# A nanobody against Moraxella YopX

Target, the YopX protein from Moraxella: MNAISVYYDGWQMDCCGEPFKIGDMVQWDCVKSNNDFLVQADYHYEAHDDADLVIAGKVIEIYGINCQYEKRDNGVLYPISYHKTSIPQAKEFMSDEVAESGFLVVLNDVAIK

Starting nanobody (VHH): QVQLVETGGGLVQAGGSLRLSCVASGGASSIVKVGWFRQAPGKERDFVAGITRYDGSTYYQDSVKGRFTISRDNAKNTVYLQMNSLKPEDTAVYYCKALAVPDLSSYDLYSVWGRGTLVTVSS

The two are predicted to dock like this:
Amino acid sequence: MNAISVYYDGWQMDCCGEPFKIGDMVQWDCVKSNNDFLVQADYHYEAHDDADLVIAGKVIEIYGINCQYEKRDNGVLYPISYHKTSIPQAKEFMSDEVAESGFLVVLNDVAIK
Amino acid sequence: QVQLVETGGGLVQAGGSLRLSCVASGGASSIVKVGWFRQAPGKERDFVAGITRYDGSTYYQDSVKGRFTISRDNAKNTVYLQMNSLKPEDTAVYYCKALAVPDLSSYDLYSVWGRGTLVTVSS
């Protein structure tokens, strides 16, 4: 089984993303995740010039991501943990109840270029 | 309770500029994201631009990239939308939306919308 995970930032969906649902075939420009990312994923979706690679695959699971925040010394709220909720579709303007931060997406039948 | 007020709308000729302001009050320190949206008559509300407070990331609808700039002034609790090279298709009511954290111990957020400010771009 060649399943991989992709984090899809909510702003990128809102700005420029094409909605997708479980069962869809997608082809995404991505970057490889690093250990500093709060939401653990193999890759991050990146629609712009920073992409390292192209990932094609079939969507088998979608999770909406909401974060818990902590106020730091500069008075700004930073995300420190997250909660995921299984959802059937990702699209723009999904509410802060289920996908405020973005989407964690599981792909199968993956080809990486 | 966070409240948002938009100002700066008006009538402008094509090619002109406007700056919209979104002023937050009533717990502005709880805000984590602010976005500008617009709704033209008979259309659904569209995303225009957004800014994330903790990392300063900005995002723009493709149709406004290079013409619009979102920014913030932390001291004034204000988010701006500078709109340049305006076109008739930019005519809409512009709304700001904030996502805020009601309780630091939970994953719940709430959103609040401003009342909107009308931008009319004449040809």

Numbering is sequential along each chain rather than by an antibody scheme. The binder's CDR2 and nearby framework cover target Trp11, its CDR1 reaches Glu100, and its CDR3 lies against the target strands bearing Asn66 to Tyr69 and Leu77 to His83.

Structures and outcomes alike are computed, without lab measurement. Each design is built on the reference, the best design so far, and compared with it. Changed residues belong to the binder, and their contact partners to the target.

## CDR3 and the target strands

Design 1 is p.Leu104Ile+p.Tyr107Ser. Leu104 rests on Leu77, its backbone hydrogen-bonded to Gln68. Tyr107 lies against Asn66, Cys67, Gln68, Tyr82 and His83 and hydrogen-bonds to Ser81. In simulations, the variant is predicted to bind less favorably than the reference. Ile104 has no lasting contact and Ser107 only grazes the strand, so either could be responsible.

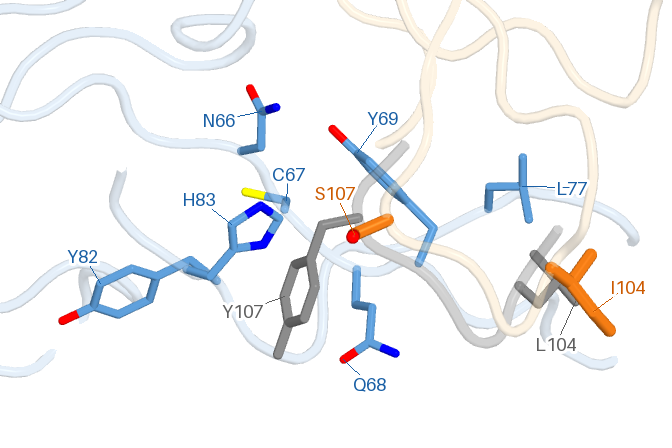
Changes p.Leu104Ile+p.Tyr107Ser near target Gln68, Leu77 and His83, with old side chains gray, new ones orange and target residues blue. Only one of the repeated predictions is pictured each time, with dashes for its possible hydrogen bonds; the text counts only contacts that most of the models share.

Design 2, p.Tyr59Trp+p.Tyr107Ser, pairs the same serine with a change in CDR2, where Tyr59 touches Trp11 and Gln12. Were the binder to take these on, the predicted result would be a loss of binding. Trp59 keeps both partners, but Ser107 makes little contact and binder Thr52 and Leu104 lose hydrogen bonds, which may explain the cost.

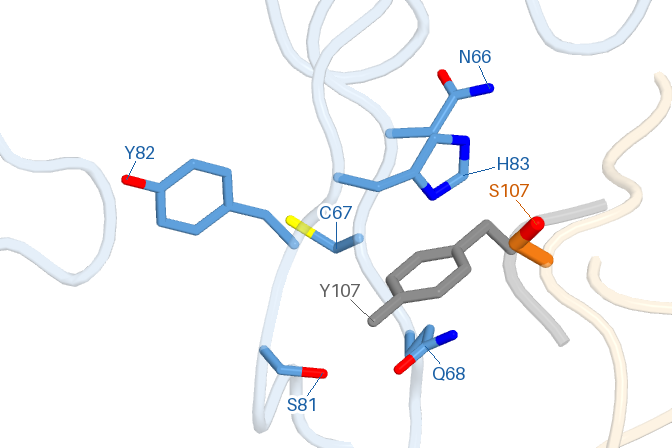
Change p.Tyr107Ser beside target Asn66, Gln68 and His83.

## Around target Trp11 and Glu100

Design 3 is p.Lys33Tyr+p.Ile51Tyr. Lys33 in CDR1 leans on Trp11, forms a salt bridge with Glu100 and hydrogen-bonds to its backbone; Ile51 in CDR2 brushes Trp11. I read the pair as a predicted loss for binding. Tyr33 keeps only Trp11, and Tyr51 finds no steady partner. Removing a positive charge beside a carboxylate is a plausible cause.

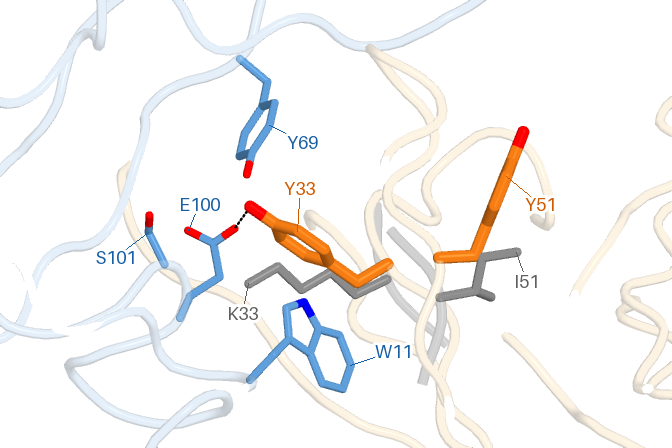
Changes p.Lys33Tyr+p.Ile51Tyr near target Trp11 and Glu100.

Design 4 is p.Arg53Tyr+p.Leu99Thr. Arg53 in CDR2 contacts Val76, and Leu99 in CDR3 sits against Asp96. Adding these changes is expected to make binding tighter. Tyr53 and Thr99 only skim Val76 and Glu100 respectively, while binder Lys33 now packs against Glu100. A small polar residue may suit this acidic patch better than leucine, though neither change is isolated. This becomes the reference.

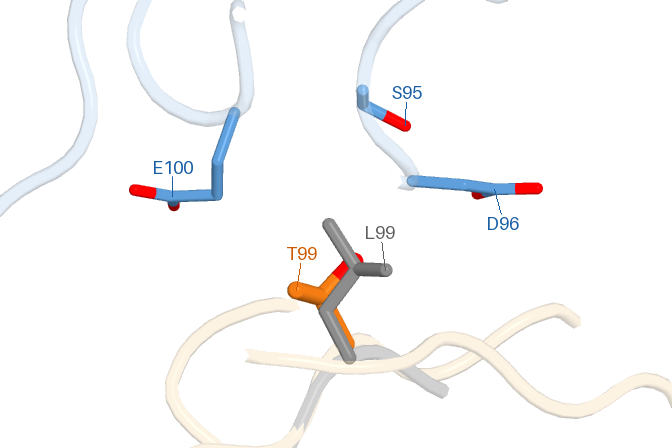
Change p.Leu99Thr beside target Ser95, Asp96 and Glu100.

Design 5 is p.Lys33Leu+p.Tyr107Thr. Lys33 touches Trp11 and Glu100, and Tyr107 now adds a backbone hydrogen bond to Asn66 to its earlier contacts. There is reason to expect much weaker binding. The binder cannot be placed reliably, so there are no new contacts to read. Stripping two well-connected side chains at once is probably too much.

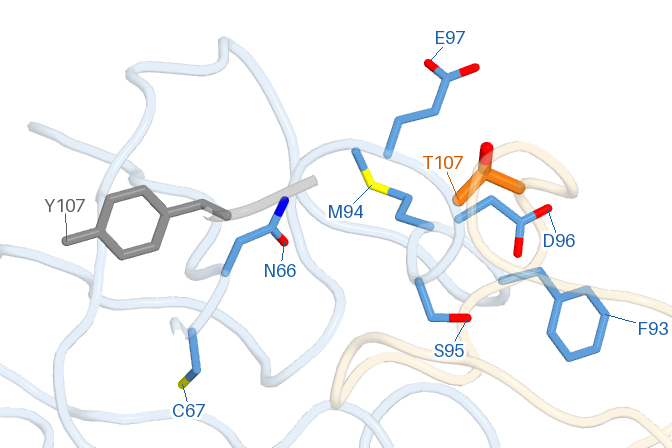
Change p.Tyr107Thr, overlaid on the earlier design's pose, near target Asn66, Cys67 and Asp96.

## The target's Leu77 to Pro79 stretch

Design 6 is p.Tyr54Leu+p.Leu104Lys. Tyr54 in CDR2 lies on Tyr78 and Pro79, while Leu104 touches Tyr69 and Leu77 and bonds to Gln68. In the modelled complex, the variant is predicted to bind less favorably than the reference. Leu54 keeps both partners, but Lys104 holds none, perhaps because a charged side chain suits that hydrophobic surface poorly.

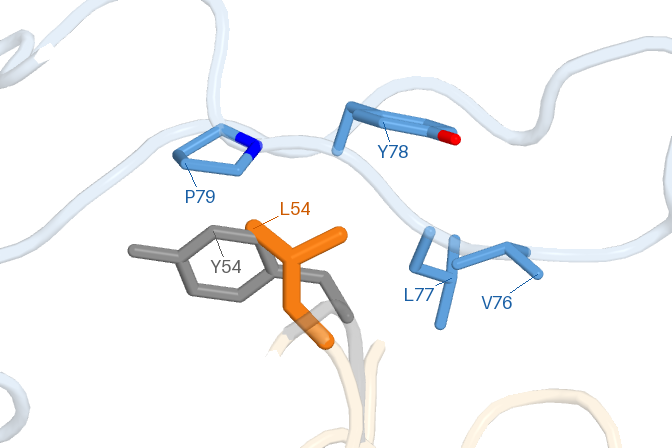
Change p.Tyr54Leu against target Tyr78 and Pro79.

Design 7, p.Ser30Val+p.Tyr54Met, replaces the same tyrosine along with a CDR1 serine that grazes Leu77. With these changes, the binder would be expected to lose affinity. Both new residues keep the old partners, although binder Tyr59 leaves Gln12. The contacts explain little; a flat ring may fit against tyrosine and proline better than a flexible chain.

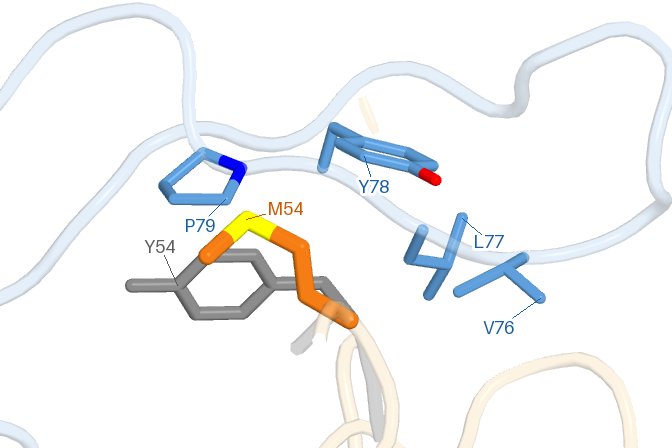
Change p.Tyr54Met against target Tyr78 and Pro79.

## Target Trp11 and the neighboring surfaces

Design 8 is p.Gly35Pro+p.Tyr107Ser. Gly35 in CDR1 is in marginal contact with Trp11, and Tyr107 spans both target strands. As I read the prediction, binding is essentially unchanged. Ser107 again gives up most contacts, but Pro35 settles against Trp11 and binder Leu109 gains Tyr69. These gains may offset the missing ring. The reference stays.

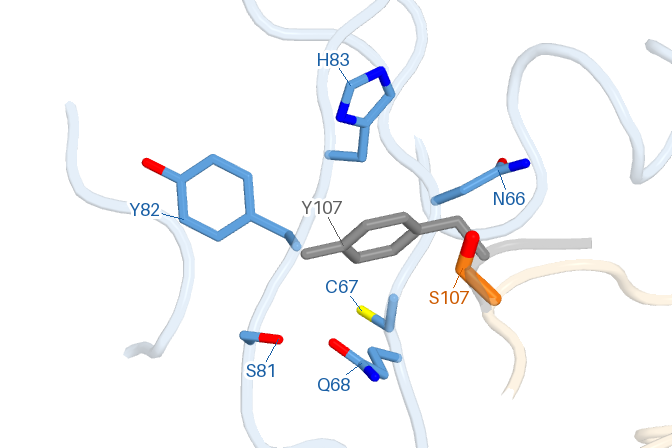
Change p.Tyr107Ser near target Cys67, Gln68 and Ser81.

Design 9 is p.Gly50Tyr+p.Tyr107Phe. Gly50 in CDR2 brushes Trp11, and Tyr107 carries the hydroxyl available to Ser81. Adding these should leave predicted binding about the same. Phe107 keeps the packing without the Ser81 bond. Tyr50 contacts Trp11 and hydrogen-bonds to Asp9, while binder Lys33 and Thr52 lose Trp11. This looks like an even trade, and it is not carried forward.

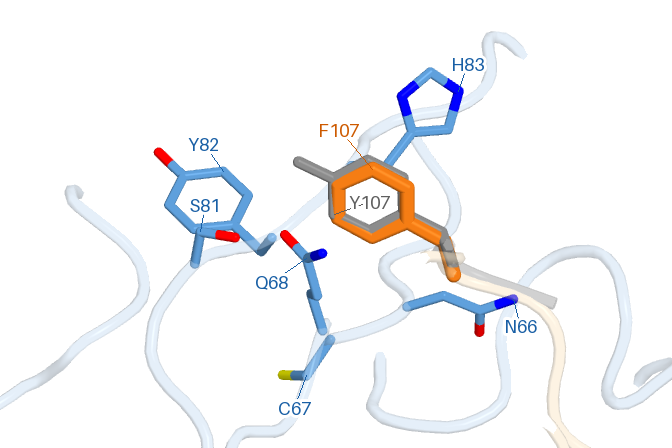
Change p.Tyr107Phe among target Asn66, Ser81, Tyr82 and His83.

Design 10, p.Gly50Ile+p.Tyr54Leu, alters that glycine beside Trp11 and the tyrosine on Tyr78 and Pro79. The prediction points to far weaker binding. Leu54 keeps its partners, but Ile50 scarcely meets Trp11, binder Lys33 and Thr52 again lose it, and binder Glu44 approaches the like-charged target Glu92. Isoleucine may disturb its neighbors without supplying the contacts tyrosine did.

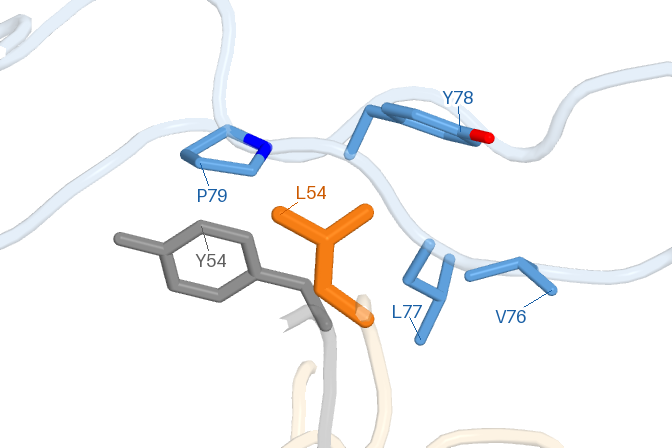
Change p.Tyr54Leu alongside target Val76 to Pro79.

## The target's acidic loop

Design 11 is p.Gly35Leu+p.Leu109Met. Gly35 skims Trp11, and Leu109 in CDR3 touches Asn66, Asp96 and Glu100. In simulations, the variant is predicted to bind more favorably than the reference. Leu35 only brushes Asp14, while Met109 exchanges Asp96 for Tyr69, arguably a better partner for a nonpolar chain. Binder Thr99 gains a hydrogen bond to Glu100, and binder Lys65 one to the His48 backbone, though Lys33 loses packing. Credit cannot be divided, and both changes enter the reference.

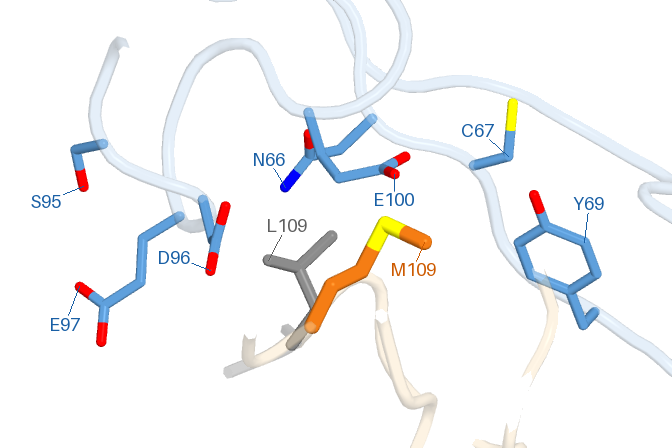
Change p.Leu109Met among target Asn66, Tyr69, Asp96 and Glu100.

Design 12 is p.Thr99Glu+p.Met109Leu. Thr99 hydrogen-bonds to Glu100, and Met109 touches Asn66, Tyr69 and Glu100. Were the binder to adopt these, the computed result would be a loss of binding. Glu99 bonds to Ser95 instead, and Leu109 retains only Glu100. Both the shorter side chain and a new negative charge near target Asp96 and Glu100 could contribute.

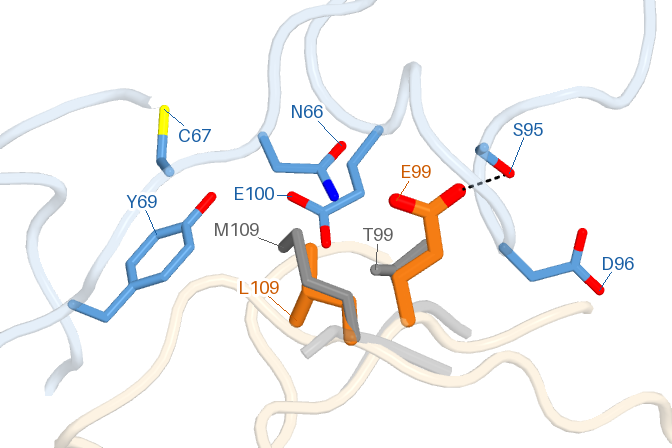
Changes p.Thr99Glu+p.Met109Leu near target Tyr69, Ser95 and Glu100.

Design 13 is p.Ser30Tyr+p.Lys33Thr. Ser30 grazes Leu77, while Lys33 holds Glu100 by a salt bridge and a bond to its backbone. To my eye, the prediction is a large loss for binding. Tyr30 packs against Leu77, but Thr33 loses hold of the target, and binder Thr99 also loses its bond to Glu100. Threonine presumably lacks the necessary reach and charge.

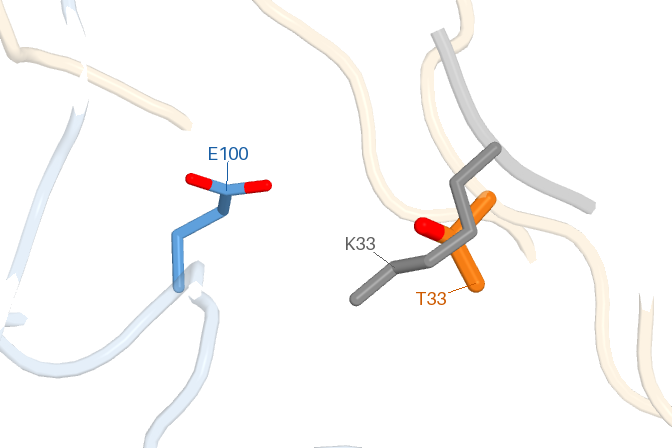
Change p.Lys33Thr opposite target Glu100.

Design 14, p.Lys33Arg+p.Pro102Val, replaces the lysine paired with Glu100 and a CDR3 proline that has no lasting contact. Adding these is predicted to tighten binding. Arg33 keeps the salt bridge without the backbone bond, and Val102 has no steady partner either. Binder Lys97 gains a hydrogen bond to Ser95, and binder Val101 gains Leu77. Arginine's broad charged group may suit the carboxylate, or valine may let the loop settle differently. This becomes the reference.

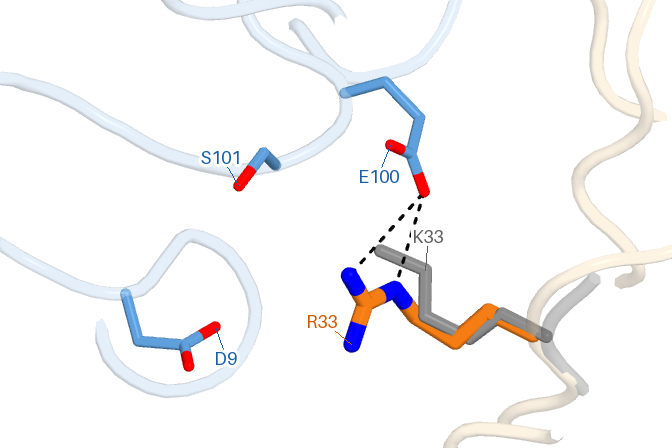
Change p.Lys33Arg near target Asp9, Glu100 and Ser101.

## The strand face beneath CDR1 and CDR3

Design 15 is p.Ile31Thr+p.Tyr107Trp. Ile31 brushes Leu77, and Tyr107 covers Asn66 to Gln68 and Ser81 to His83. There is reason to expect neither stronger nor weaker binding. Thr31 stays peripheral, while Trp107 keeps Asn66, Cys67 and His83. Binder Leu104 loses its packing, but binder Lys97 gains a salt bridge to Asp96. Another aromatic ring seems tolerable here, and the reference stays.

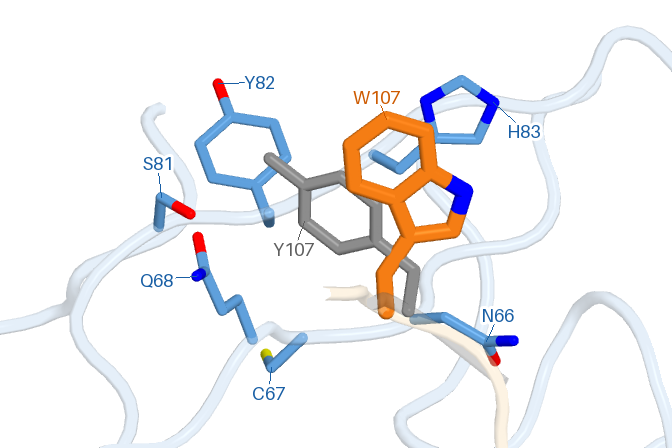
Change p.Tyr107Trp beside target Asn66, Cys67 and His83.

Design 16, p.Val101Phe+p.Tyr107Ser, changes the same tyrosine and a CDR3 valine resting on Tyr69 and Leu77. In the modelled complex, the variant is predicted to bind far less favorably than the reference. Phe101 finds no additional partners, Ser107 has no steady contact, and binder Leu104 loses Gln68 and Tyr69. The bulkier residue may displace a loop already missing its tyrosine.

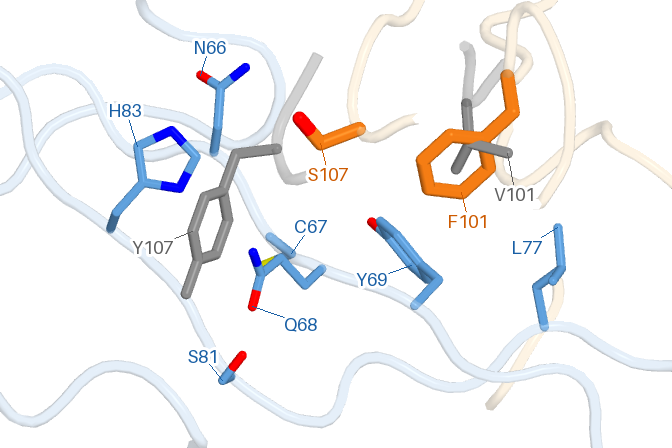
Changes p.Val101Phe+p.Tyr107Ser near target Gln68, Tyr69 and Leu77.

## The whole interface

The best overall is design 14, carrying p.Lys33Arg+p.Gly35Leu+p.Arg53Tyr+p.Leu99Thr+p.Pro102Val+p.Leu109Met. It is predicted to bind far better than the start, with a confidently modelled interface.

Final sequence: QVQLVETGGGLVQAGGSLRLSCVASGGASSIVRVLWFRQAPGKERDFVAGITYYDGSTYYQDSVKGRFTISRDNAKNTVYLQMNSLKPEDTAVYYCKATAVVDLSSYDMYSVWGRGTLVTVSS

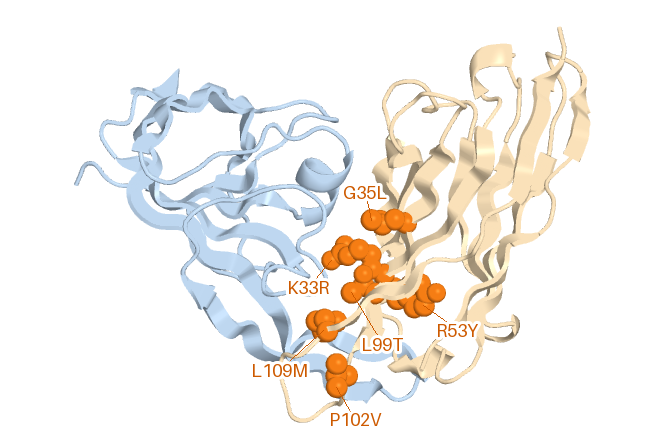
The final complex, with the target pale blue, the binder pale orange and side chains that differ from the start as orange spheres.

The changes came in pairs, so lessons about single positions are inferences. At the target's acidic loop, the predictions favor a long, positive side chain at binder position 33 facing Glu100, a small polar one at 99, and methionine at 109 reaching Tyr69.

On the target strands, they favor an aromatic ring at binder position 107, tyrosine at 54 against Tyr78 and Pro79, and the aliphatic Val101 and Leu104 over Tyr69 and Leu77. Binder Val32, Phe37, Phe47 and Tyr59 supply further packing, and Lys65 pairs with target Asp49.

They argue against uncharged residues at binder position 33, an acid at 99, and replacing Tyr54 or Leu104. Small side chains at 107 are also best avoided, since they broke even only alongside proline at 35.